Q: A tryptophan sits on a helix of the target, the ribonuclease P protein component from Synergistota.

The target sequence is MAPHFGFPRTSRLLHGWQFDLVFRTGRRVQGELVRLLFLDAPDGTTRIGMAVGKKQGKSFRRNRGRRLLREGVRRVVPWLRPGLWFVLTLRSAGLEAGGVEVYEDLARLLRARGFLSEDFPGVDWTPWEEKGP

The starting minibinder is NEMKELPPEPMKKVIKEIVKYLKLFKKEVESGGPKAESIKNTILRLAVKSGSEKLISTVIDLIVEIIEAQ

How do they meet?

A: That tryptophan, W17, touches binder M3 in the opening loop, V48 in helix 2, and E53 and I56 in helix 3. The two binder helices also reach target L21, R24, D40 and P42. All structures and outcomes here are computed predictions, untested by experiment.

Q: Binder L44 rests against target L21, and V48 against W17 and P42. Should L44D+V48F be avoided?

A: Yes, predicted binding drops sharply, and no reliable complex emerges. A charge beside leucine or an oversized ring could each spoil this nonpolar patch.

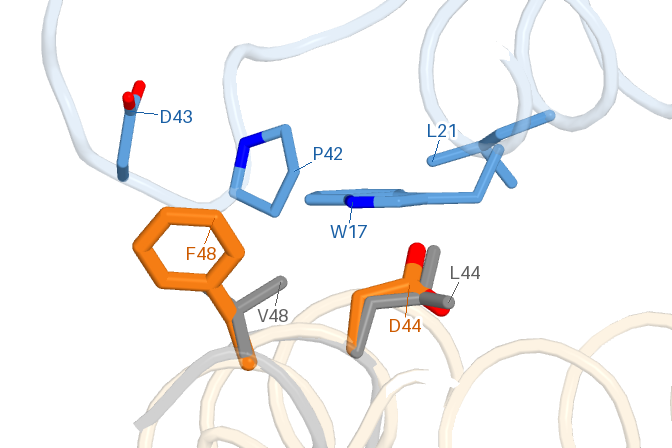
L44D+V48F overlaid on the earlier pose near target W17, L21 and P42, with old side chains gray, new ones orange and target residues blue. Here and below, any dashes link polar atoms that lie close in one sampled model; the text follows the consensus of the predictions, so the two can differ.

Q: Binder N1 has no steady partner, and N41 in helix 2 hydrogen-bonds to target D40. Does N1Q+N41S bind more tightly than the start?

A: Yes, much more tightly in the prediction, and it becomes the working design. S41 keeps the bond and nestles against D40, while Q1 grazes target H15. Binder E37 gains contact with target R27, and I60 and I63 with T25. The shorter serine may let the helices settle closer, though neither change is isolated.

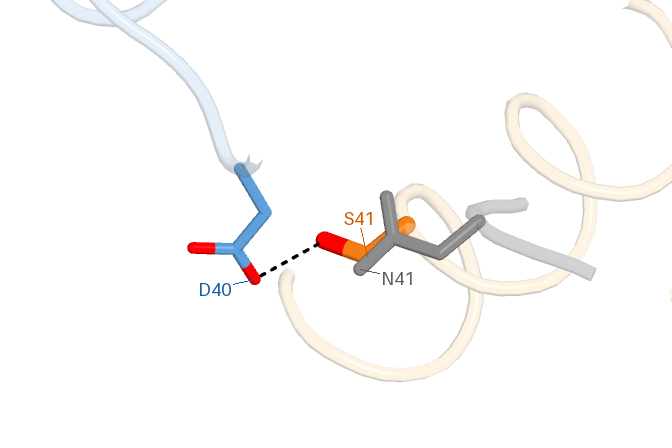
N41S beside target D40.

Q: Binder E37 in helix 2 meets target R27, and I56 meets W17. Give me a call on E37K+I56M: keep, cut, or indifferent?

A: Cut; predicted binding is far worse, with no dependable placement. Lysine may repel R27, and flexible methionine may support W17 less well.

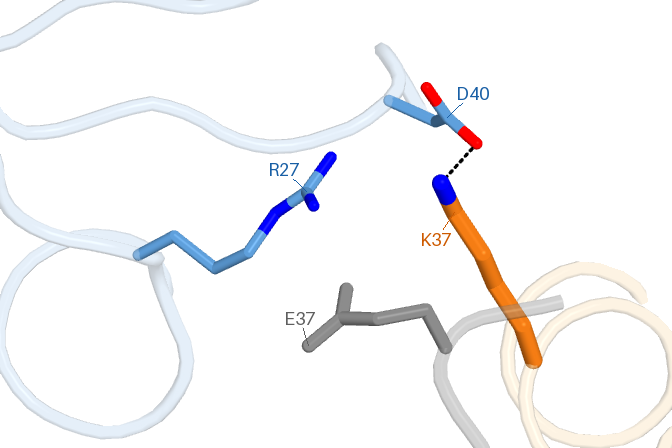
E37K near target R27 and D40.

Q: In helix 2, K40 touches target T25 and hydrogen-bonds to its backbone, while R45 lies against P42. Should K40Q+R45V be avoided?

A: Yes, computed binding drops. Q40 keeps only the bond, and V45 still meets P42. Binder E37 trades packing for a salt bridge with R27, while S41 loses its packing against D40, and I60 against T25, suggesting a looser fit.

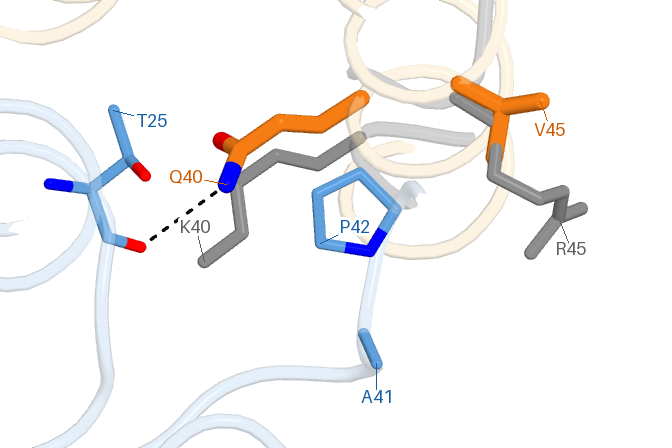
K40Q+R45V with target T25 and P42.

Q: In helix 3, E53 touches target W17 and V64 touches R24. Does E53V+V64Q bind more tightly than the working design?

A: No, it is predicted to bind less tightly. Both contacts persist and Q64 adds a hydrogen bond to R24, so the contacts don't explain the loss.

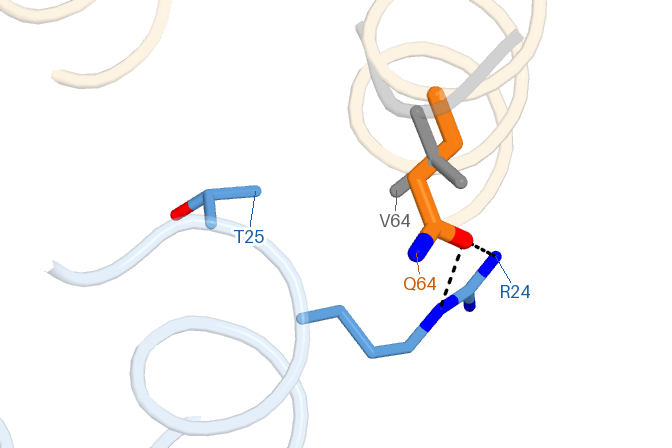
V64Q beside target R24 and T25.

Q: Binder Q1 grazes target H15, and I56 leans on W17. What's the call on Q1H+I56E?

A: Cut; modelled binding worsens greatly, and the binder's position becomes uncertain. A carboxylate replacing a hydrocarbon against tryptophan is the likelier culprit.

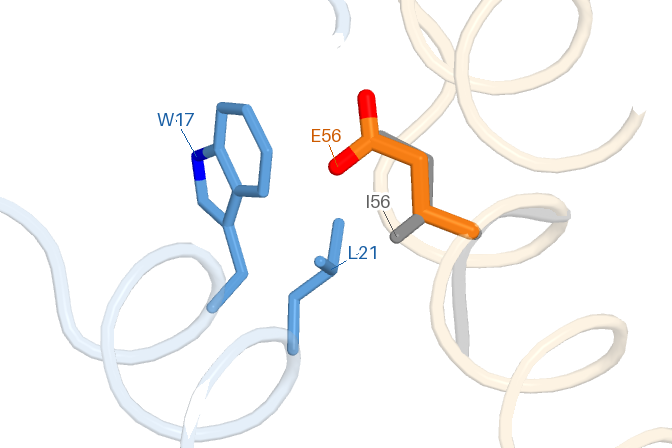
I56E overlaid on the earlier pose, near target W17 and L21.

Q: With Q1 near target H15 and R45 against P42, should Q1N+R45S be avoided?

A: Yes, predicted binding falls steeply. N1 touches H15 and makes a backbone hydrogen bond with it, and S45 bonds to P42's backbone, but binder I60 loses T25. The new bonds may not repay the lost packing.

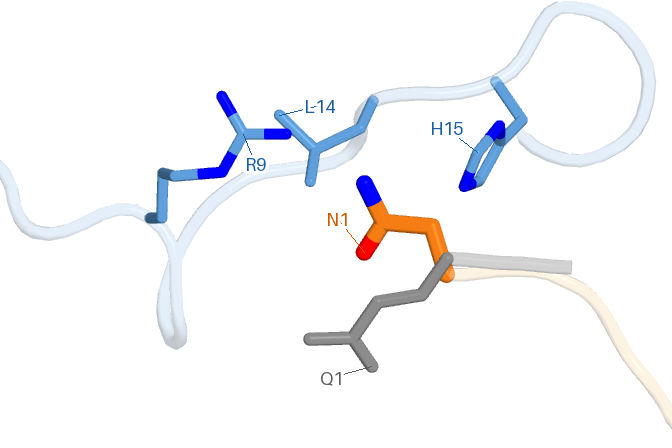
Q1N near target R9, L14 and H15.

Q: In helix 3, E53 meets target W17 and I63 meets T25. Does E53Y+I63Q bind more tightly?

A: No, far less tightly, by prediction. Y53 still lies against W17, but Q63 hardly reaches T25. Losing nonpolar cover there may contribute.

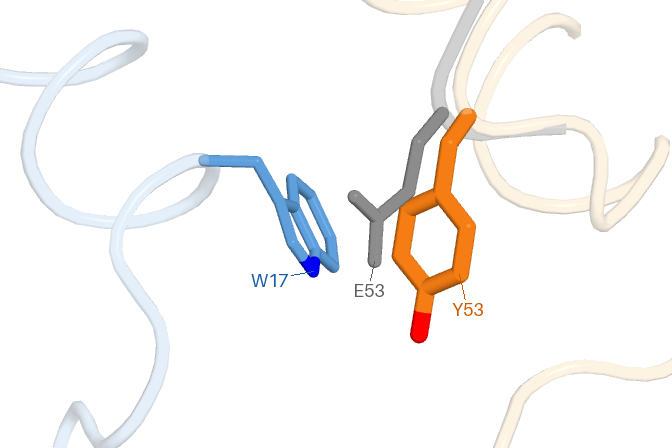
E53Y beside target W17.

Q: On the same helix, D61 forms a salt bridge with target R24, and I63 covers T25. Keep or cut D61K+I63T?

A: Cut; expected binding worsens. T63 retains T25 and binder I60 gains target D20, but K61 only brushes R24. Replacing a salt bridge with like charges is a plausible cost.

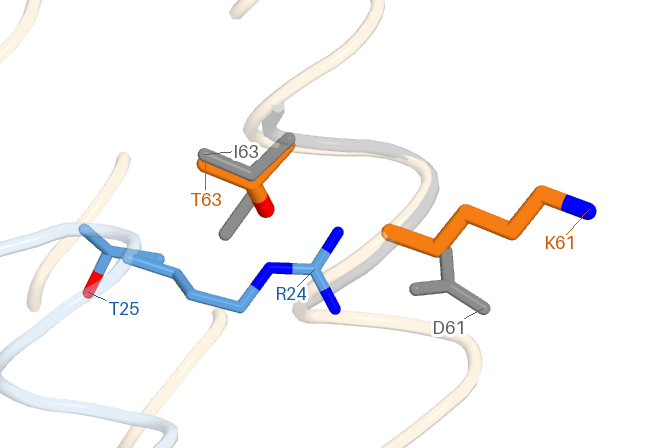
D61K+I63T with target R24 and T25.

Q: Binder E53 touches target W17, while I60 in helix 3 spans L21, R24 and T25. Should E53W+I60H be avoided?

A: Yes, computed binding drops heavily, without a credible bound arrangement. Polar histidine may suit the L21 surface poorly, and a second tryptophan may crowd W17.

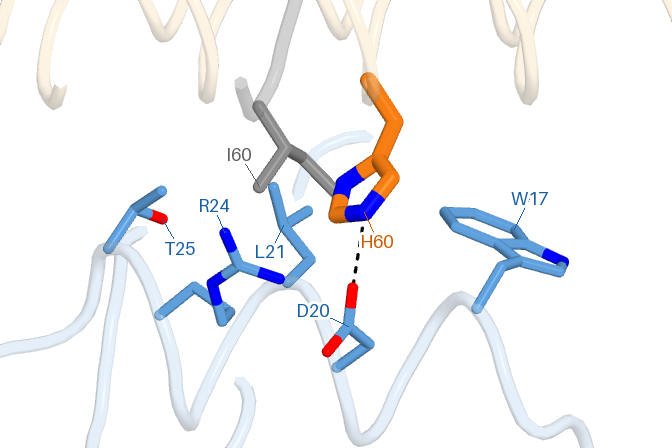
I60H among target L21, R24 and T25.

Q: Binder S41 hydrogen-bonds to target D40, and R45 lies along P42. Does S41A+R45A bind more tightly?

A: No, the prediction is much weaker binding and no settled complex. Alanines remove both the hydroxyl and the long side chain, and either loss could matter.

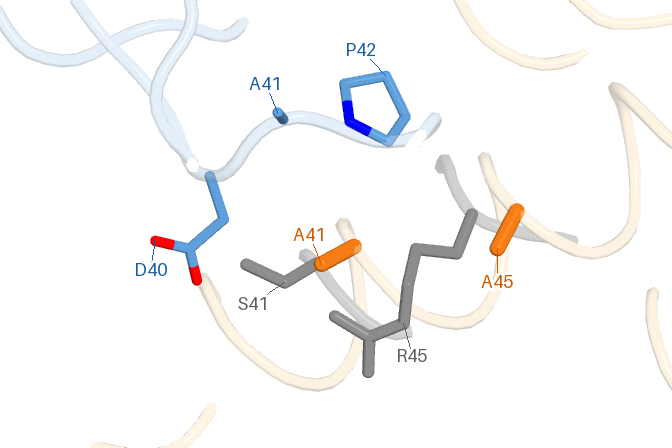
S41A+R45A overlaid on the earlier pose, near target D40 and P42.

Q: R45 meets target P42, and I56 meets W17. What's your verdict on R45W+I56S?

A: Cut; predicted binding is far poorer, and the docking is unreliable. Serine probably leaves W17 short of nonpolar support, though bulk at binder position 45 may also hurt.

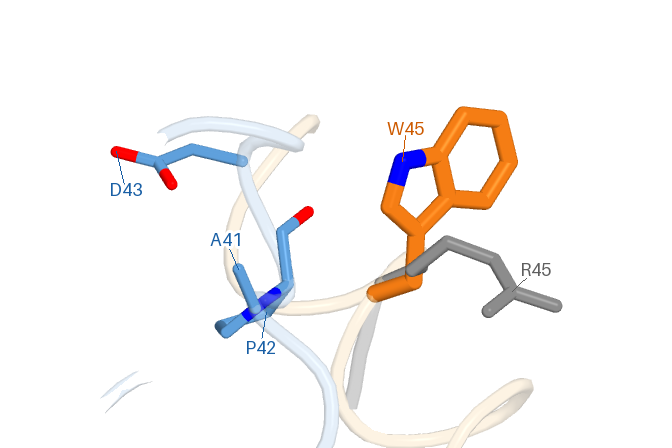
R45W overlaid on the earlier pose, near target P42 and D43.

Q: In the binder's opening loop, Q1 skims target H15 and M3 touches W17. Should Q1Y+M3L be avoided?

A: Yes, modelled binding drops a long way. Neither new residue holds a steady contact. Methionine's longer, unbranched chain may reach W17 where leucine cannot.

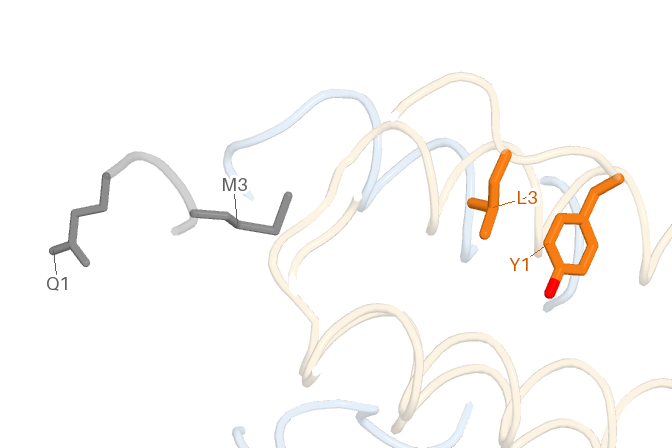
Q1Y+M3L with the old binder overlaid on the new pose and no target residue close enough to draw.

Q: Binder S41 bonds to target D40, and I60 covers L21, R24 and T25. Does S41N+I60V bind more tightly?

A: No, it is computed to bind far less tightly. N41 keeps the D40 contacts, but V60 loses L21 and binder I63 loses T25. Valine may be too short, and asparagine may undo the closer seating.

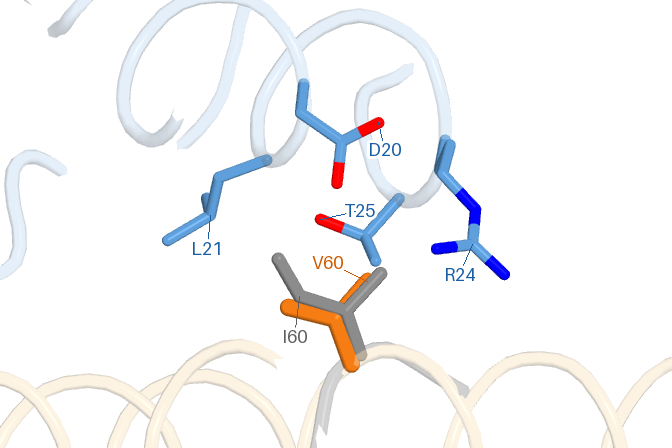
I60V near target L21, R24 and T25.

Q: R45 touches target P42, and V48 touches both W17 and P42. Keep, cut, or indifferent on R45M+V48Y?

A: Cut; predicted binding worsens greatly. Y48 keeps both partners and adds target D43, while M45 scarcely meets P42. As with phenylalanine earlier, a ring may be too large here, though neither comes alone.

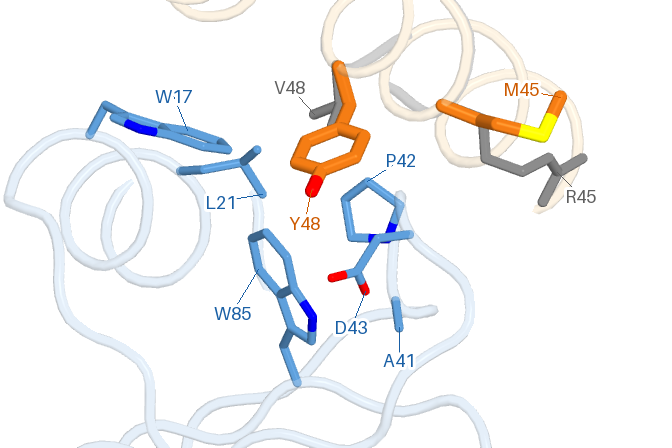
R45M+V48Y among target W17, P42 and D43.

Q: S57 and I67 in helix 3 have no steady target contacts. Should S57R+I67R be avoided?

A: No, it boosts predicted binding, and both changes enter the working design. R57 lies against target W17 and forms a salt bridge with D20, while R67 finds no steady partner. That points to R57, whose long stem and charged tip suit a ring beside an acid, but no variant separates the two.

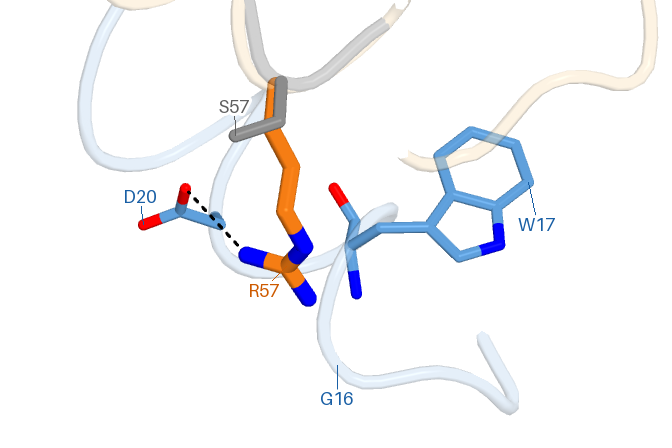
S57R with target G16, W17 and D20.

Q: Binder D61 pairs with target R24, and I63 covers T25. Does D61S+I63N bind more tightly than this new working design?

A: No, less tightly in the prediction. N63 retains T25 and binder I60 gains D20, but S61 makes only glancing contact with R24. The missing salt bridge may be the cost.

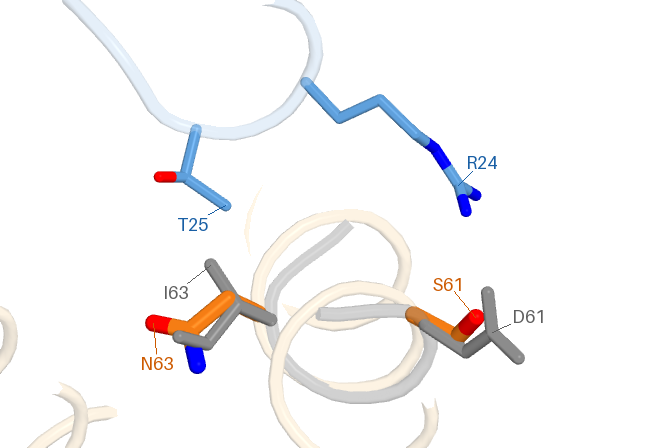
D61S+I63N beside target R24 and T25.

Q: I60 spans target L21, R24 and T25, next to D61's salt bridge with R24. What's the call on I60M+D61T?

A: Indifferent; predicted binding is about flat, so the working design stays. M60 keeps those partners and adds target W17 and D20, while T61 hydrogen-bonds to R24. Broader packing and that bond may offset the lost salt bridge.

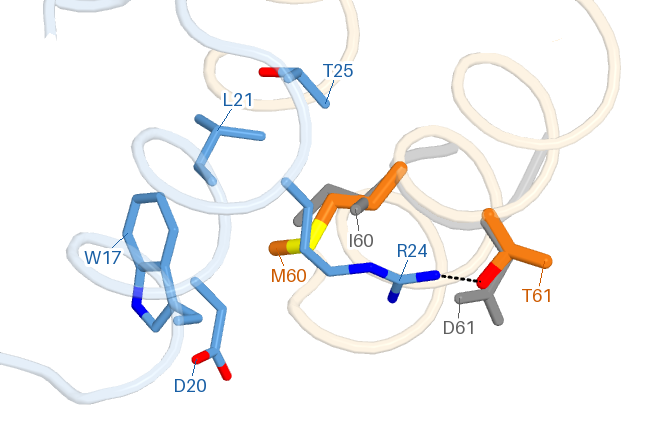
I60M+D61T among target W17, D20, L21, R24 and T25.

Q: Which design comes out best overall?

A: The one carrying N1Q+N41S+S57R+I67R. It is predicted to bind far better than the start, with a confidently modelled interface.

Its sequence is QEMKELPPEPMKKVIKEIVKYLKLFKKEVESGGPKAESIKSTILRLAVKSGSEKLIRTVIDLIVEIREAQ

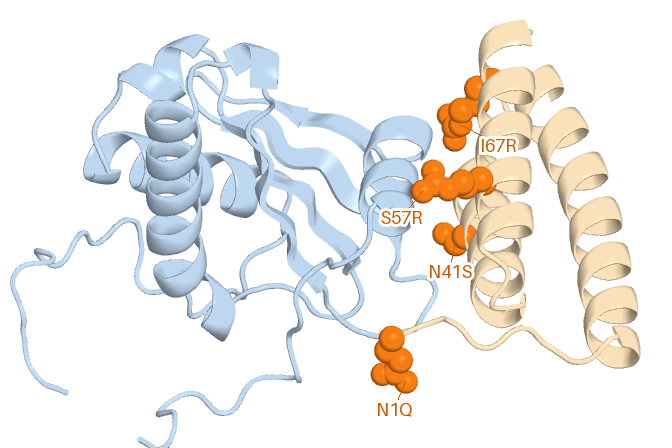
The final complex, with the target pale blue, the binder pale orange and side chains that differ from the start as orange spheres.

Q: What does this target want from a binder?

A: The predictions favor nonpolar cover for target W17, L21, T25 and P42, supplied by binder M3, L44, V48, I56, I60 and I63, with V64 against target R24. Around that core they favor matched polar partners: binder R57 for target D20, a small hydrogen-bonding S41 for D40, K40 for the T25 backbone, and acidic E37 and D61 for R27 and R24. Threonine at binder position 61 is tolerated alongside methionine at 60.

Because the changes come in pairs, single-position lessons are inferences. The predictions disfavor variants with acids at binder positions 44 or 56, rings at 48 or 53, lysine facing the target's arginines, valine or histidine at 60, or polar residues at 63. They also favor leaving binder R45, E53 and I56 alone, since every variant replacing one of them fares worse.